# Fitting a nanobody to a bacterial cupin domain

How does a binder grip a surface that mixes oily side chains, negative charges and exposed backbone? Covering a nonpolar group tends to pay, but a polar group stripped of its water needs a new partner in just the right place. This site on a bacterial cupin type-2 domain-containing protein presents all three features, spread over strands and loops.

Target sequence: MDVVDVFEHRGEFFTVLQETTRSQTAVMTIAPGADAGPEERHEADQIIYVVEGEAAVRVGEKEHRARAGSLVTIAAGTRHHVRNTGRTPLFFVTVYAPPEY

Starting nanobody (VHH), 126 residues: QVQLVETGGGLVQPGGSLRLSCTASGFTFSDYAMRWVRQAPGKGLEWLSGIGALGNATTYADSVKGRFTISRDNAKNTLYLQMNSLQPDDTAVYFCAAASRNSPVSLGSVEDFQYWGQGTQVTVSS

Modelled complex:
């Protein structure tokens, strides 16, 4: 049973924190004006919880605005893209079910 | 100097088994998710299996699911592939490859690996 402090990983672009055979947690920090990488799709469901900052999150063909406190669900197989639209770092927790990384 | 060295290849009859090993040095093995990839003669790279850095997450290509088992021993810096029920179509050079858990490289990816082994030949023939 692992408990991690996600704030010890603030500033890291991408880091896997925890995993079981069924789920995986990671954090990302995205610089202002940058994105989390190219548009992609996963075989896993993905849940994003925005801890700090603000993002444009495209899920399928729809773009959403997400701020601190936002939860975003990206169903398996759905193309998506995450971009930092603010002037400060975007820091979020992400969960993959099943593990992707 | 980083190295990934595959061993355990060879000639085996159809229906046989082999266990491949990939021994790592020059980096902290437990910080890396690992994959097995193969390249059959005249073909491109085929992803086979991936295992997370912590050893808890595994995934397999449909072509090998149920026949191949990926595992790792982080204390020995070694990745394994147990291959059962081998058929002639499994003939290939088998590579291990590594991506840091700090890099967003999917367990199912055949691209953007940070380190690669040199490969070991597996030949399945009567």
């Amino acid at each position: 049973m692992d408990v991690v402090d996600v704030f010890e990983h603030r500033g890291e672009f991408f880091t896997v924190l925890q995993e079981t055979t069924r789920s995986q947690t990671a954090v990302m920090t995205i610089a202002p004006g940058a994105d989390a990488g190219p548009e992609e799709r996963h075989e896993a469901d993905q849940i994003i919880y925005v801890v700090e900052g603000e993002a444009a999150v495209r899920v399928g063909e729809k773009e959403h605005r997400a701020r601190a406190g936002s939860l975003v669900t990206i169903a398996a197989g759905t193309r998506h893209h995450v971009r930092n639209t603010g002037r400060t770092p975007l820091f979020f927790v992400t969960v993959y079910a099943p593990p992707e990384y | 100097q980083v190295q990934l060295v595959e061993t355990g290849g060879g000639l085996v009859q159809p229906g046989g088994s082999l266990r491949l090993s990939c021994t790592a040095s020059g980096f902290t093995f437990s910080d890396y998710a690992m994959r097995w990839v193969r390249q059959a003669p005249g073909k491109g790279l085929e992803w086979l299996s991936g295992i997370g850095a912590l050893g808890n997450a595994t995934t397999y290509a449909d072509s090998v699911k149920g026949r191949f088992t990926i595992s790792r021993d982080n204390a020995k810096n070694t990745l394994y592939l147990q291959m059962n029920s081998l058929q002639p179509d499994d003939t290939a050079v088998y590579f291990c490859a590594a991506a840091s858990r700090n890099s967003p490289v999917s367990l199912g990816s055949v691209e953007d690996f940070q380190y690669w082994g040199q490969g070991t030949q597996v030949t399945v023939s009567s």

Numbering runs sequentially along each chain and follows no antibody scheme. All structures and binding changes here come from a computational model judging predicted interfaces, with nothing measured. Each candidate carries swaps in the binder's CDR2 or CDR3 loops and is compared with the current lead, the best design so far.

## L54F

Binder Leu54 lies in CDR2. Its contacts are unknown, because the model cannot place the starting design reliably. How would you describe the predicted impact of L54F on binding?

Result: Negative, most likely. The candidate's placement is also uncertain, so contacts cannot explain the decline.

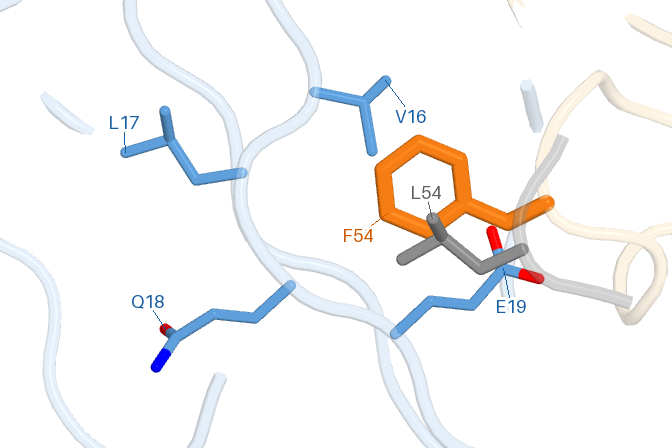
L54F near target Val16, Leu17, Gln18 and Glu19, with the old side chain gray, the new one orange and target residues blue. Dashes in these pictures mark polar contacts in a single prediction; only those that persist from model to model count as bonds in the text.

## R101G

Binder Arg101, in CDR3, likewise has no assignable partners. Would you classify R101G, which removes its side chain, as affinity-enhancing, affinity-reducing or neutral in the model?

Result: Affinity-reducing, by prediction. No dependable binding geometry emerges. Glycine may loosen the loop, but there are no contacts to test that idea against.

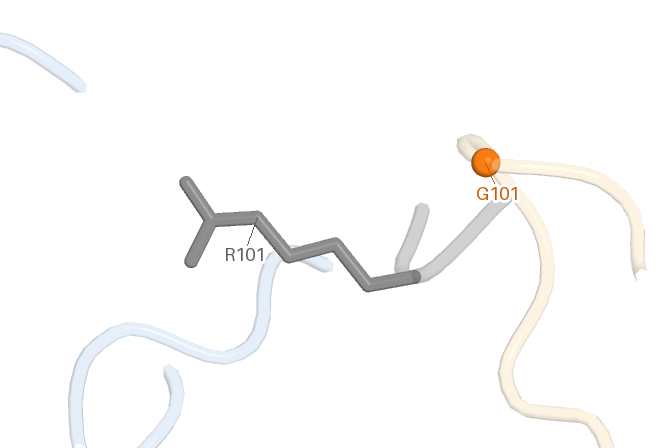
R101G, with the old binder laid onto the new pose and no target residue near enough to draw.

## S106I

This swap trades small, polar Ser106 in the binder's CDR3, its contacts unknown, for a branched hydrocarbon. Is S106I predicted to bind less well than the current lead?

Result: No, comparable binding is predicted. The complex stays ill-defined, and the starting design remains the lead. Nonpolar bulk alone seems to achieve little here.

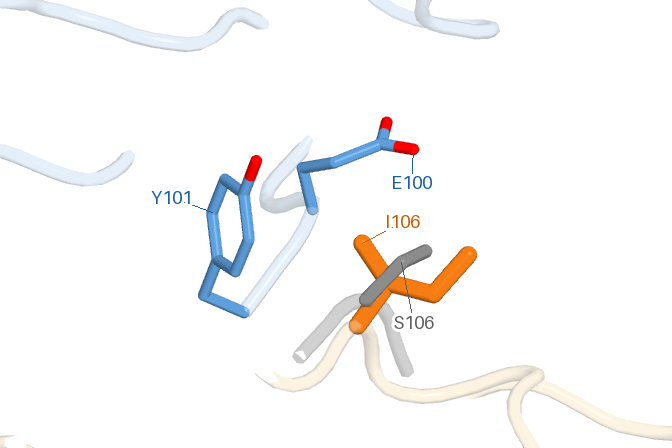
S106I beside target Glu100 and Tyr101.

## S106P

The same binder serine, still without known partners, now becomes proline. Going by the model, is S106P worth synthesizing if your goal is tighter binding?

Result: Yes, likely worth it: predicted binding is far better, and this becomes the current lead. The nanobody now has a credible placement, with its Pro106 against target Tyr101. Proline's ring restricts the backbone, and since nonpolar isoleucine brings no gain, the benefit probably comes from shaping CDR3.

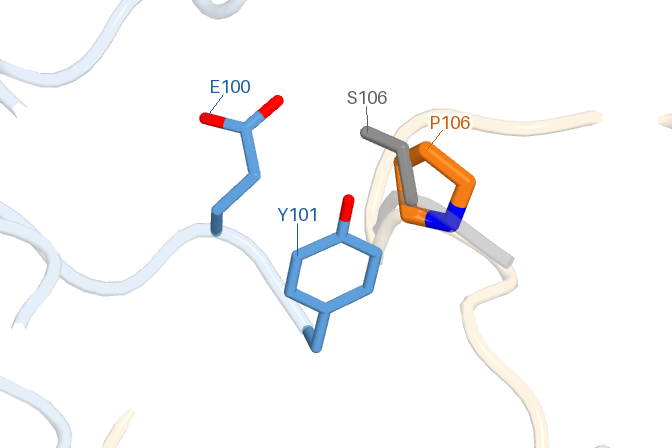
S106P beside target Glu100 and Tyr101.

## A53T

In the binder's CDR2, Ala53 grazes target Glu19. Which label would you predict for A53T: beneficial, detrimental or neutral?

Result: Detrimental, in the model. Thr53 only brushes target Val16, and hydrogen bonds disappear elsewhere, from binder Arg101 to the backbone of target Val16 and from binder Asn102 to target Thr15. The larger, branched residue may nudge CDR3 off that strand.

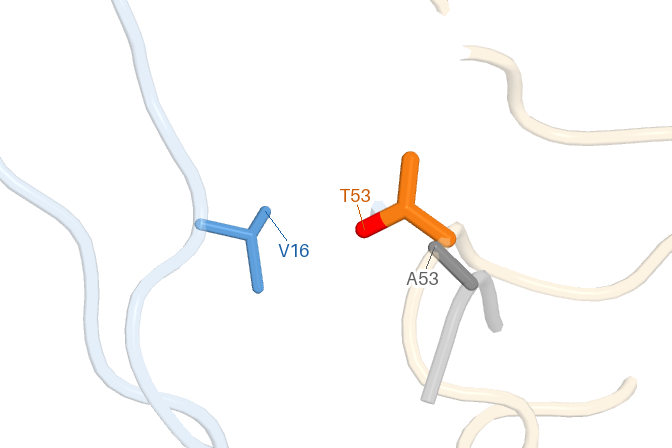
A53T next to target Val16.

## P104N

Binder Pro104, in CDR3, nestles against the target's aromatic Phe13, Phe14 and Tyr101. What impact on binding would you expect from P104N?

Result: A negative one is expected. Asn104 still meets target Phe14 and Tyr101 but loses Phe13. A polar amide probably suits these rings less well, and proline's backbone restraint is gone.

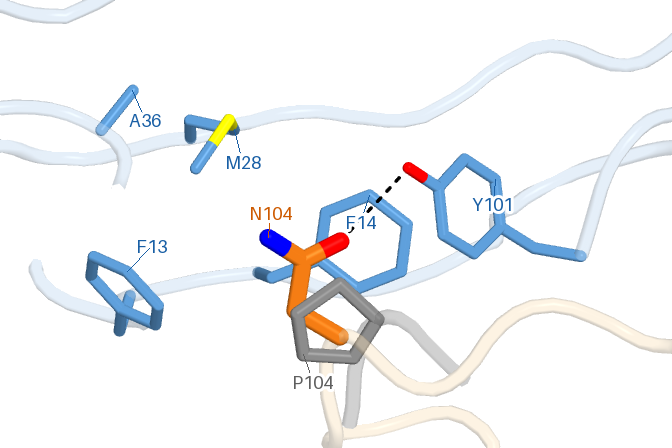
P104N among target Phe13, Phe14, Met28, Ala36 and Tyr101.

## V105G

Binder Val105 sits between Pro104 and Pro106, making only glancing contact with target Tyr101. Is V105G predicted to be affinity-enhancing, affinity-reducing or neutral?

Result: Strongly affinity-reducing, by prediction. The model can no longer settle on a placement. So small a contact hardly explains the loss; more plausibly, valine holds a loop shape that flexible glycine cannot.

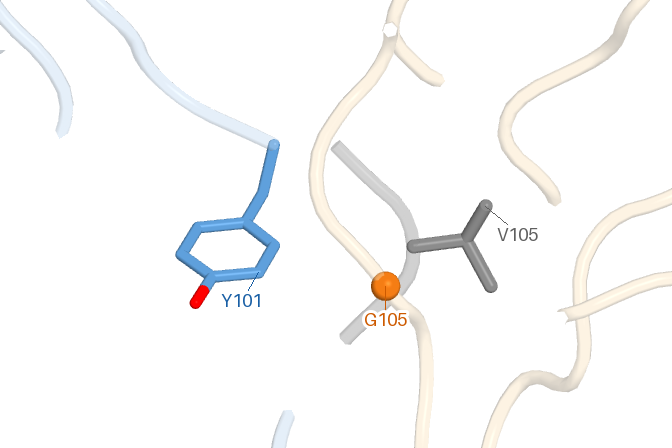
V105G next to target Tyr101.

## N56G

Binder Asn56, in CDR2, rests against target Glu19 and Thr20. It hydrogen-bonds to that glutamate through its own backbone and also bonds to the glutamate's backbone. Would N56G be expected to bind less well than the current lead?

Result: No, similar binding is expected, and the swap is not kept. Gly56 retains a backbone bond to target Glu19 and adds a backbone-to-backbone bond with target Thr21. The glutamate also gains a bond from binder Leu54's backbone and contact with binder Ala57. These gains may offset the missing side chain.

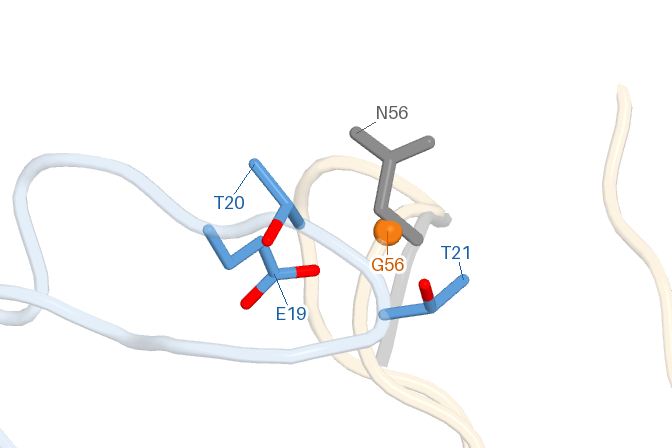
N56G alongside target Glu19, Thr20 and Thr21.

## L54R

In the current lead, binder Leu54 lies against target Gln18 and Glu19. On predicted binding, is the positively charged L54R worth synthesizing?

Result: No, it is predicted to bind far worse, with no trustworthy placement. Despite the nearby acid, this position may need nonpolar packing more than an opposite charge.

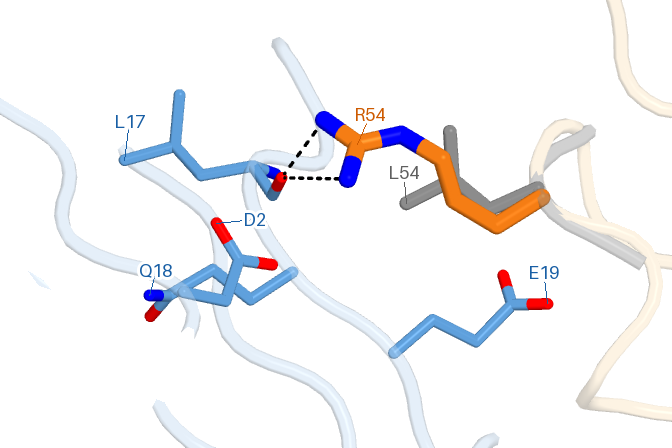
L54R near target Asp2, Leu17, Gln18 and Glu19.

## S103V

Binder Ser103, in CDR3, just reaches target Phe14. Which label should the model give S103V: beneficial, detrimental or neutral?

Result: Neutral, as computed, so serine stays. Val103 makes equally slight contact with target Phe14, suggesting that its added hydrocarbon finds little to cover.

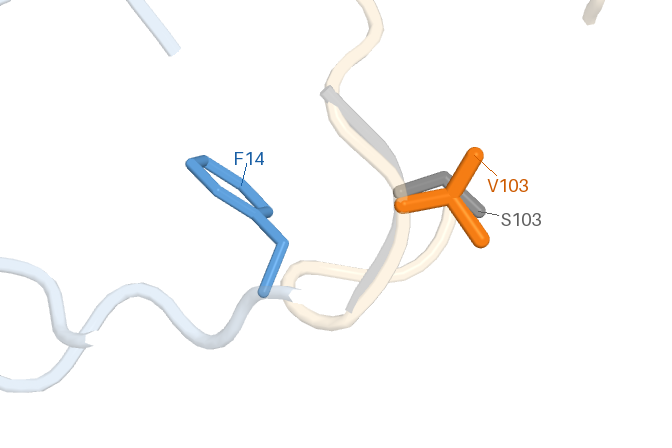
S103V next to target Phe14.

## L54K

Binder Leu54, in contact with target Gln18 and Glu19, now becomes lysine. How would you describe the modelled impact of L54K on binding?

Result: Negative, most likely. Lys54 keeps contact with target Glu19 but loses Gln18, and the hydrogen bonds from binder Arg101 and Asn102 to target Val16 and Thr15 vanish. As with arginine, a long, charged chain seems a poor substitute for leucine.

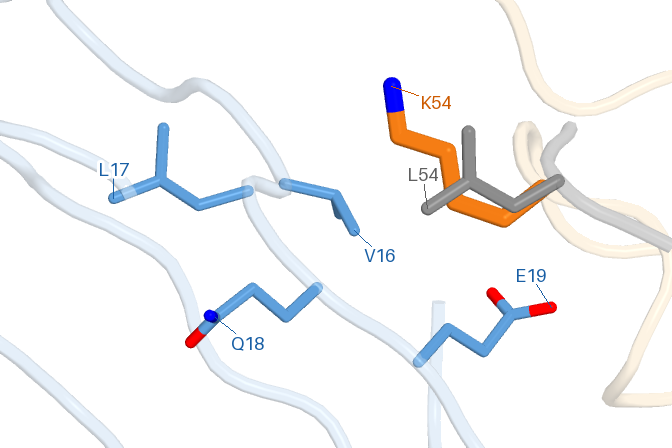
L54K near target Val16, Leu17, Gln18 and Glu19.

## L54F with Pro106 present

Binder Leu54, lying on target Gln18 and Glu19, again becomes phenylalanine, this time in a lead carrying S106P. Would you predict this candidate to be affinity-enhancing, affinity-reducing or neutral?

Result: Affinity-enhancing in the model, and it becomes the current lead. Phe54 spreads across target Val16, Leu17, Gln18 and Glu19, its flat ring covering more of the strand than leucine does. The same swap sets the starting design back, so the ring probably helps only once CDR3 positions the nanobody.

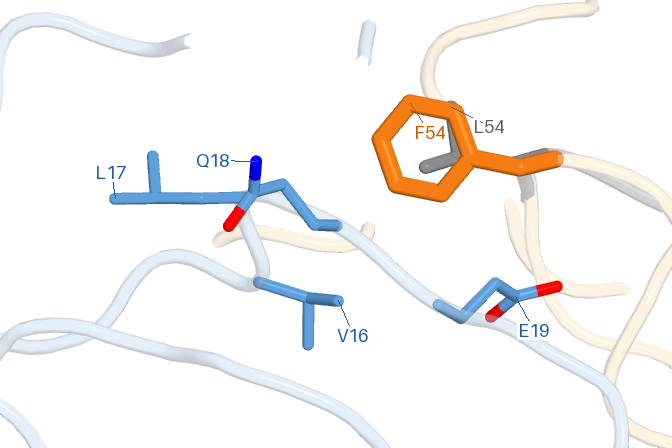
L54F alongside target Val16, Leu17, Gln18 and Glu19.

## F54V/N56H/A57S

In the binder's CDR2, Phe54 covers target Val16 through Glu19. Binder Asn56 and Ala57 both hydrogen-bond to that glutamate, and they touch target Thr20 and Pro99, respectively. Is F54V/N56H/A57S predicted to bind less well than the current lead?

Result: Yes, much weaker binding is predicted. The placement becomes too uncertain to assign contacts. Losing the ring is a plausible cause, but the three swaps cannot be separated.

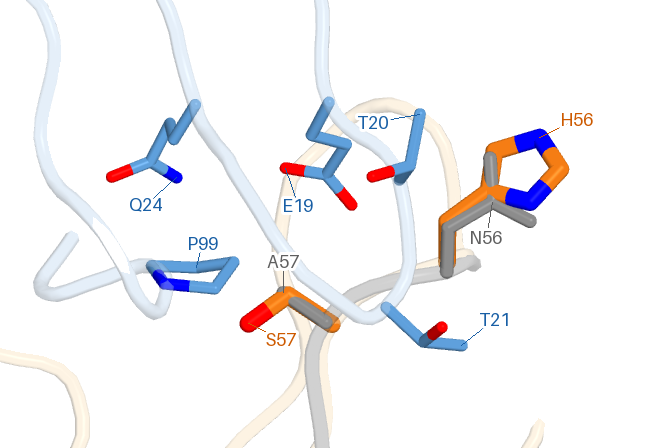
N56H/A57S near target Glu19, Thr20, Thr21, Gln24 and Pro99.

## A53V/N56W/S103W

Binder Ala53 and Ser103 skim target Glu19 and Phe14, respectively, while binder Asn56 bonds to target Glu19 and touches Thr20. A53V/N56W/S103W enlarges all three. Does the model make it worth synthesizing for tighter binding?

Result: No, it is predicted to bind worse. Val53 still only skims target Glu19. Trp56 extends to target Thr21, Trp103 meets target Phe13, and binder Pro104 regains contact with target Tyr101. However, the asparagine's bond to the target backbone is lost. That loss or crowding may outweigh the added packing, though no single swap can be blamed.

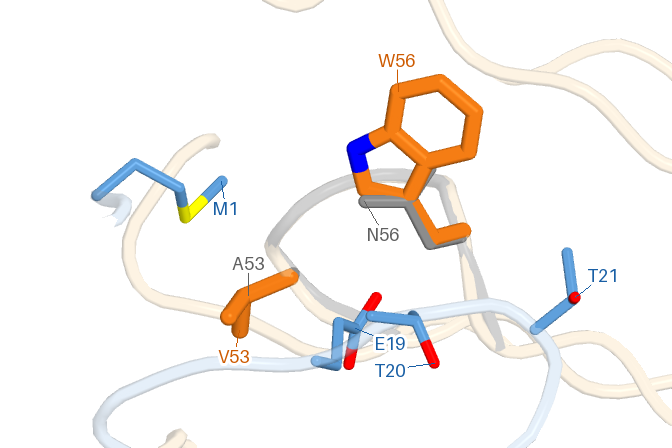
A53V/N56W near target Met1, Glu19, Thr20 and Thr21.

## G52D/F54V/G55A

In CDR2, binder Gly52 lightly contacts target Glu19 and Tyr101, binder Phe54 covers the target strand, and binder Gly55 bonds through its backbone to target Glu19. Is your prediction for G52D/F54V/G55A beneficial, detrimental or neutral?

Result: Severely detrimental, as computed, and no reliable complex remains. Placing an acid near target Glu19, removing the ring and replacing two glycines could each contribute.

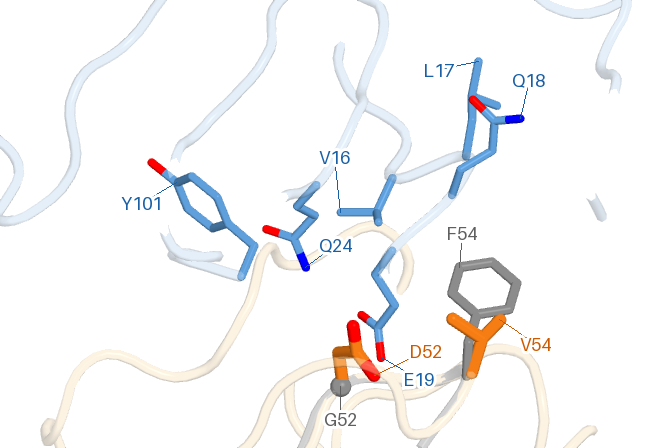
G52D/F54V, with the candidate laid onto the earlier design's pose, near target Val16 through Glu19, Gln24 and Tyr101.

## P104V

In the current lead, binder Pro104 rests on target Phe14. How would you describe the expected impact of P104V on binding?

Result: Strongly negative, the model predicts. Yet Val104 reaches target Phe13, Phe14 and Tyr101, so contacts do not explain the drop. With both polar asparagine and nonpolar valine faring worse, proline's backbone geometry is probably what matters.

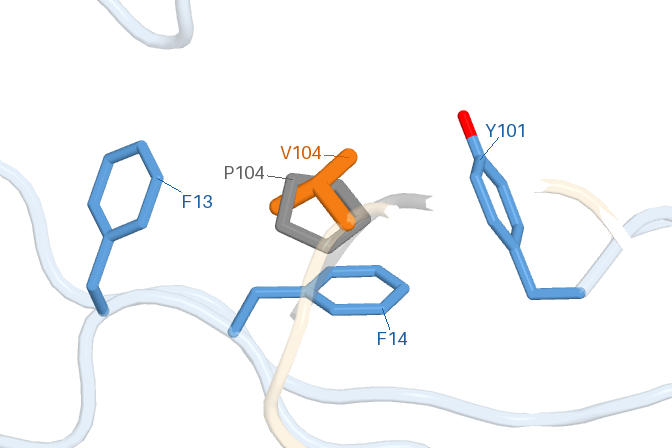
P104V among target Phe13, Phe14 and Tyr101.

## G52Y/S103T/L107S

Binder Gly52 grazes target Glu19 and Tyr101, and binder Ser103 brushes target Phe14. In CDR3, binder Leu107 lies against target Glu100 and Tyr101, pairing backbones with the glutamate. Would you expect G52Y/S103T/L107S to be affinity-enhancing, affinity-reducing or neutral?

Result: Sharply affinity-reducing, by prediction, with the binding geometry left unresolved. Tyrosine may not fit where glycine sits, and serine cannot offer leucine's nonpolar surface, but the individual effects are unknown.

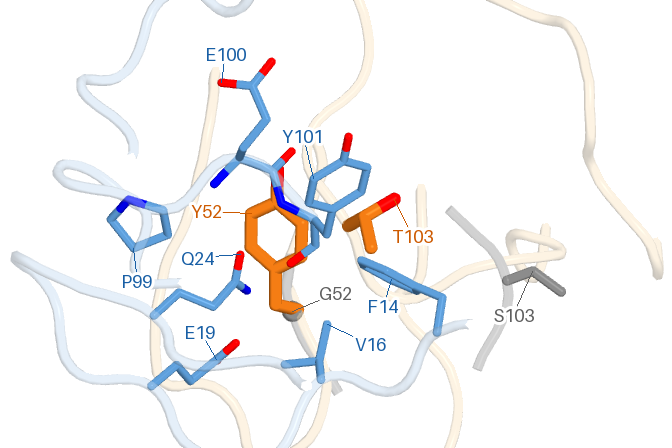
G52Y/S103T, with the candidate laid onto the earlier design's pose, near target residues including Phe14, Glu19 and Tyr101.

## G55A/G108R/D112G

Binder Gly55 makes a backbone hydrogen bond to target Glu19, while Gly108 and Asp112 in the binder's CDR3 have no consistent target partners. Would G55A/G108R/D112G be expected to bind less well than the current lead?

Result: No; better binding is expected, and all three swaps are kept. Arg108 lies against target Glu43 and forms a salt bridge with it. Ala55 loses the bond to target Glu19 and only grazes it, while Gly112 makes no lasting contact. The salt bridge is an appealing explanation, and removing an acid may also suit this acidic site, but no swap is tested alone.

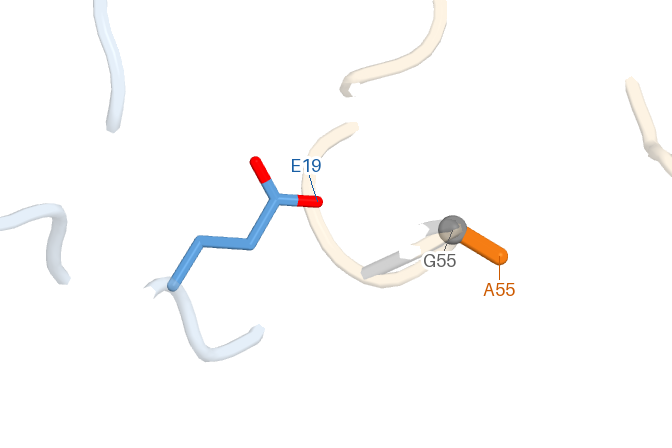
G55A next to target Glu19.

## The resulting design

The best design overall carries L54F/G55A/S106P/G108R/D112G. Its predicted binding is far better than that of the start, and its interface is modelled with moderate confidence.

Final sequence: QVQLVETGGGLVQPGGSLRLSCTASGFTFSDYAMRWVRQAPGKGLEWLSGIGAFANATTYADSVKGRFTISRDNAKNTLYLQMNSLQPDDTAVYFCAAASRNSPVPLRSVEGFQYWGQGTQVTVSS

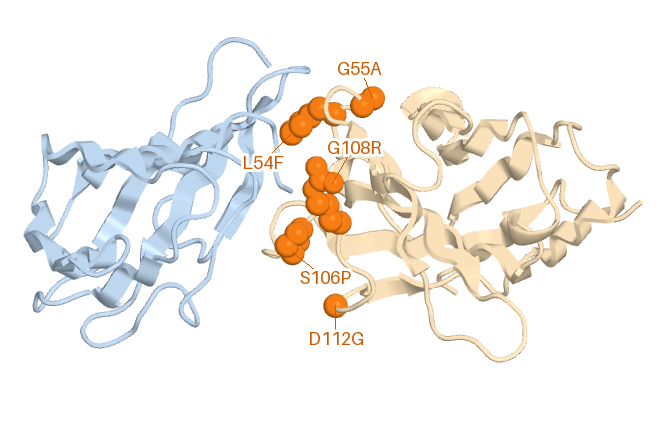
The whole final complex, with the target pale blue, the binder pale orange and side chains that differ from the start as orange spheres.

## What this target wants from a binder

The predictions favor a CDR3 that appears to hold its shape against the target's aromatic rings. Binder Pro104 meets target Phe14 and binder Pro106 meets target Tyr101, with Val105 retained between the prolines. On one side, binder Arg101 bonds to the backbone of target Val16 and binder Asn102 rests on target Thr15. On the other, binder Leu107 covers target Glu100 and Tyr101 and adds a backbone bond. A positive side chain at binder position 108 can pair with target Glu43, though its benefit is seen only in combination.

In CDR2, once Pro106 is present, the predictions favor an aromatic Phe54 across target Val16 through Glu19. Binder Asn56 and Ala57 supply hydrogen bonds to that glutamate, and glycine serves about equally well at position 56.

In the binder, the predictions argue against positive charge at 54, threonine at 53, glycine at 101 or 105, and replacing Pro104. They also give no reason to add bulk simply to touch more of the target: extra contact seems to help only when loop shape and backbone hydrogen bonds survive.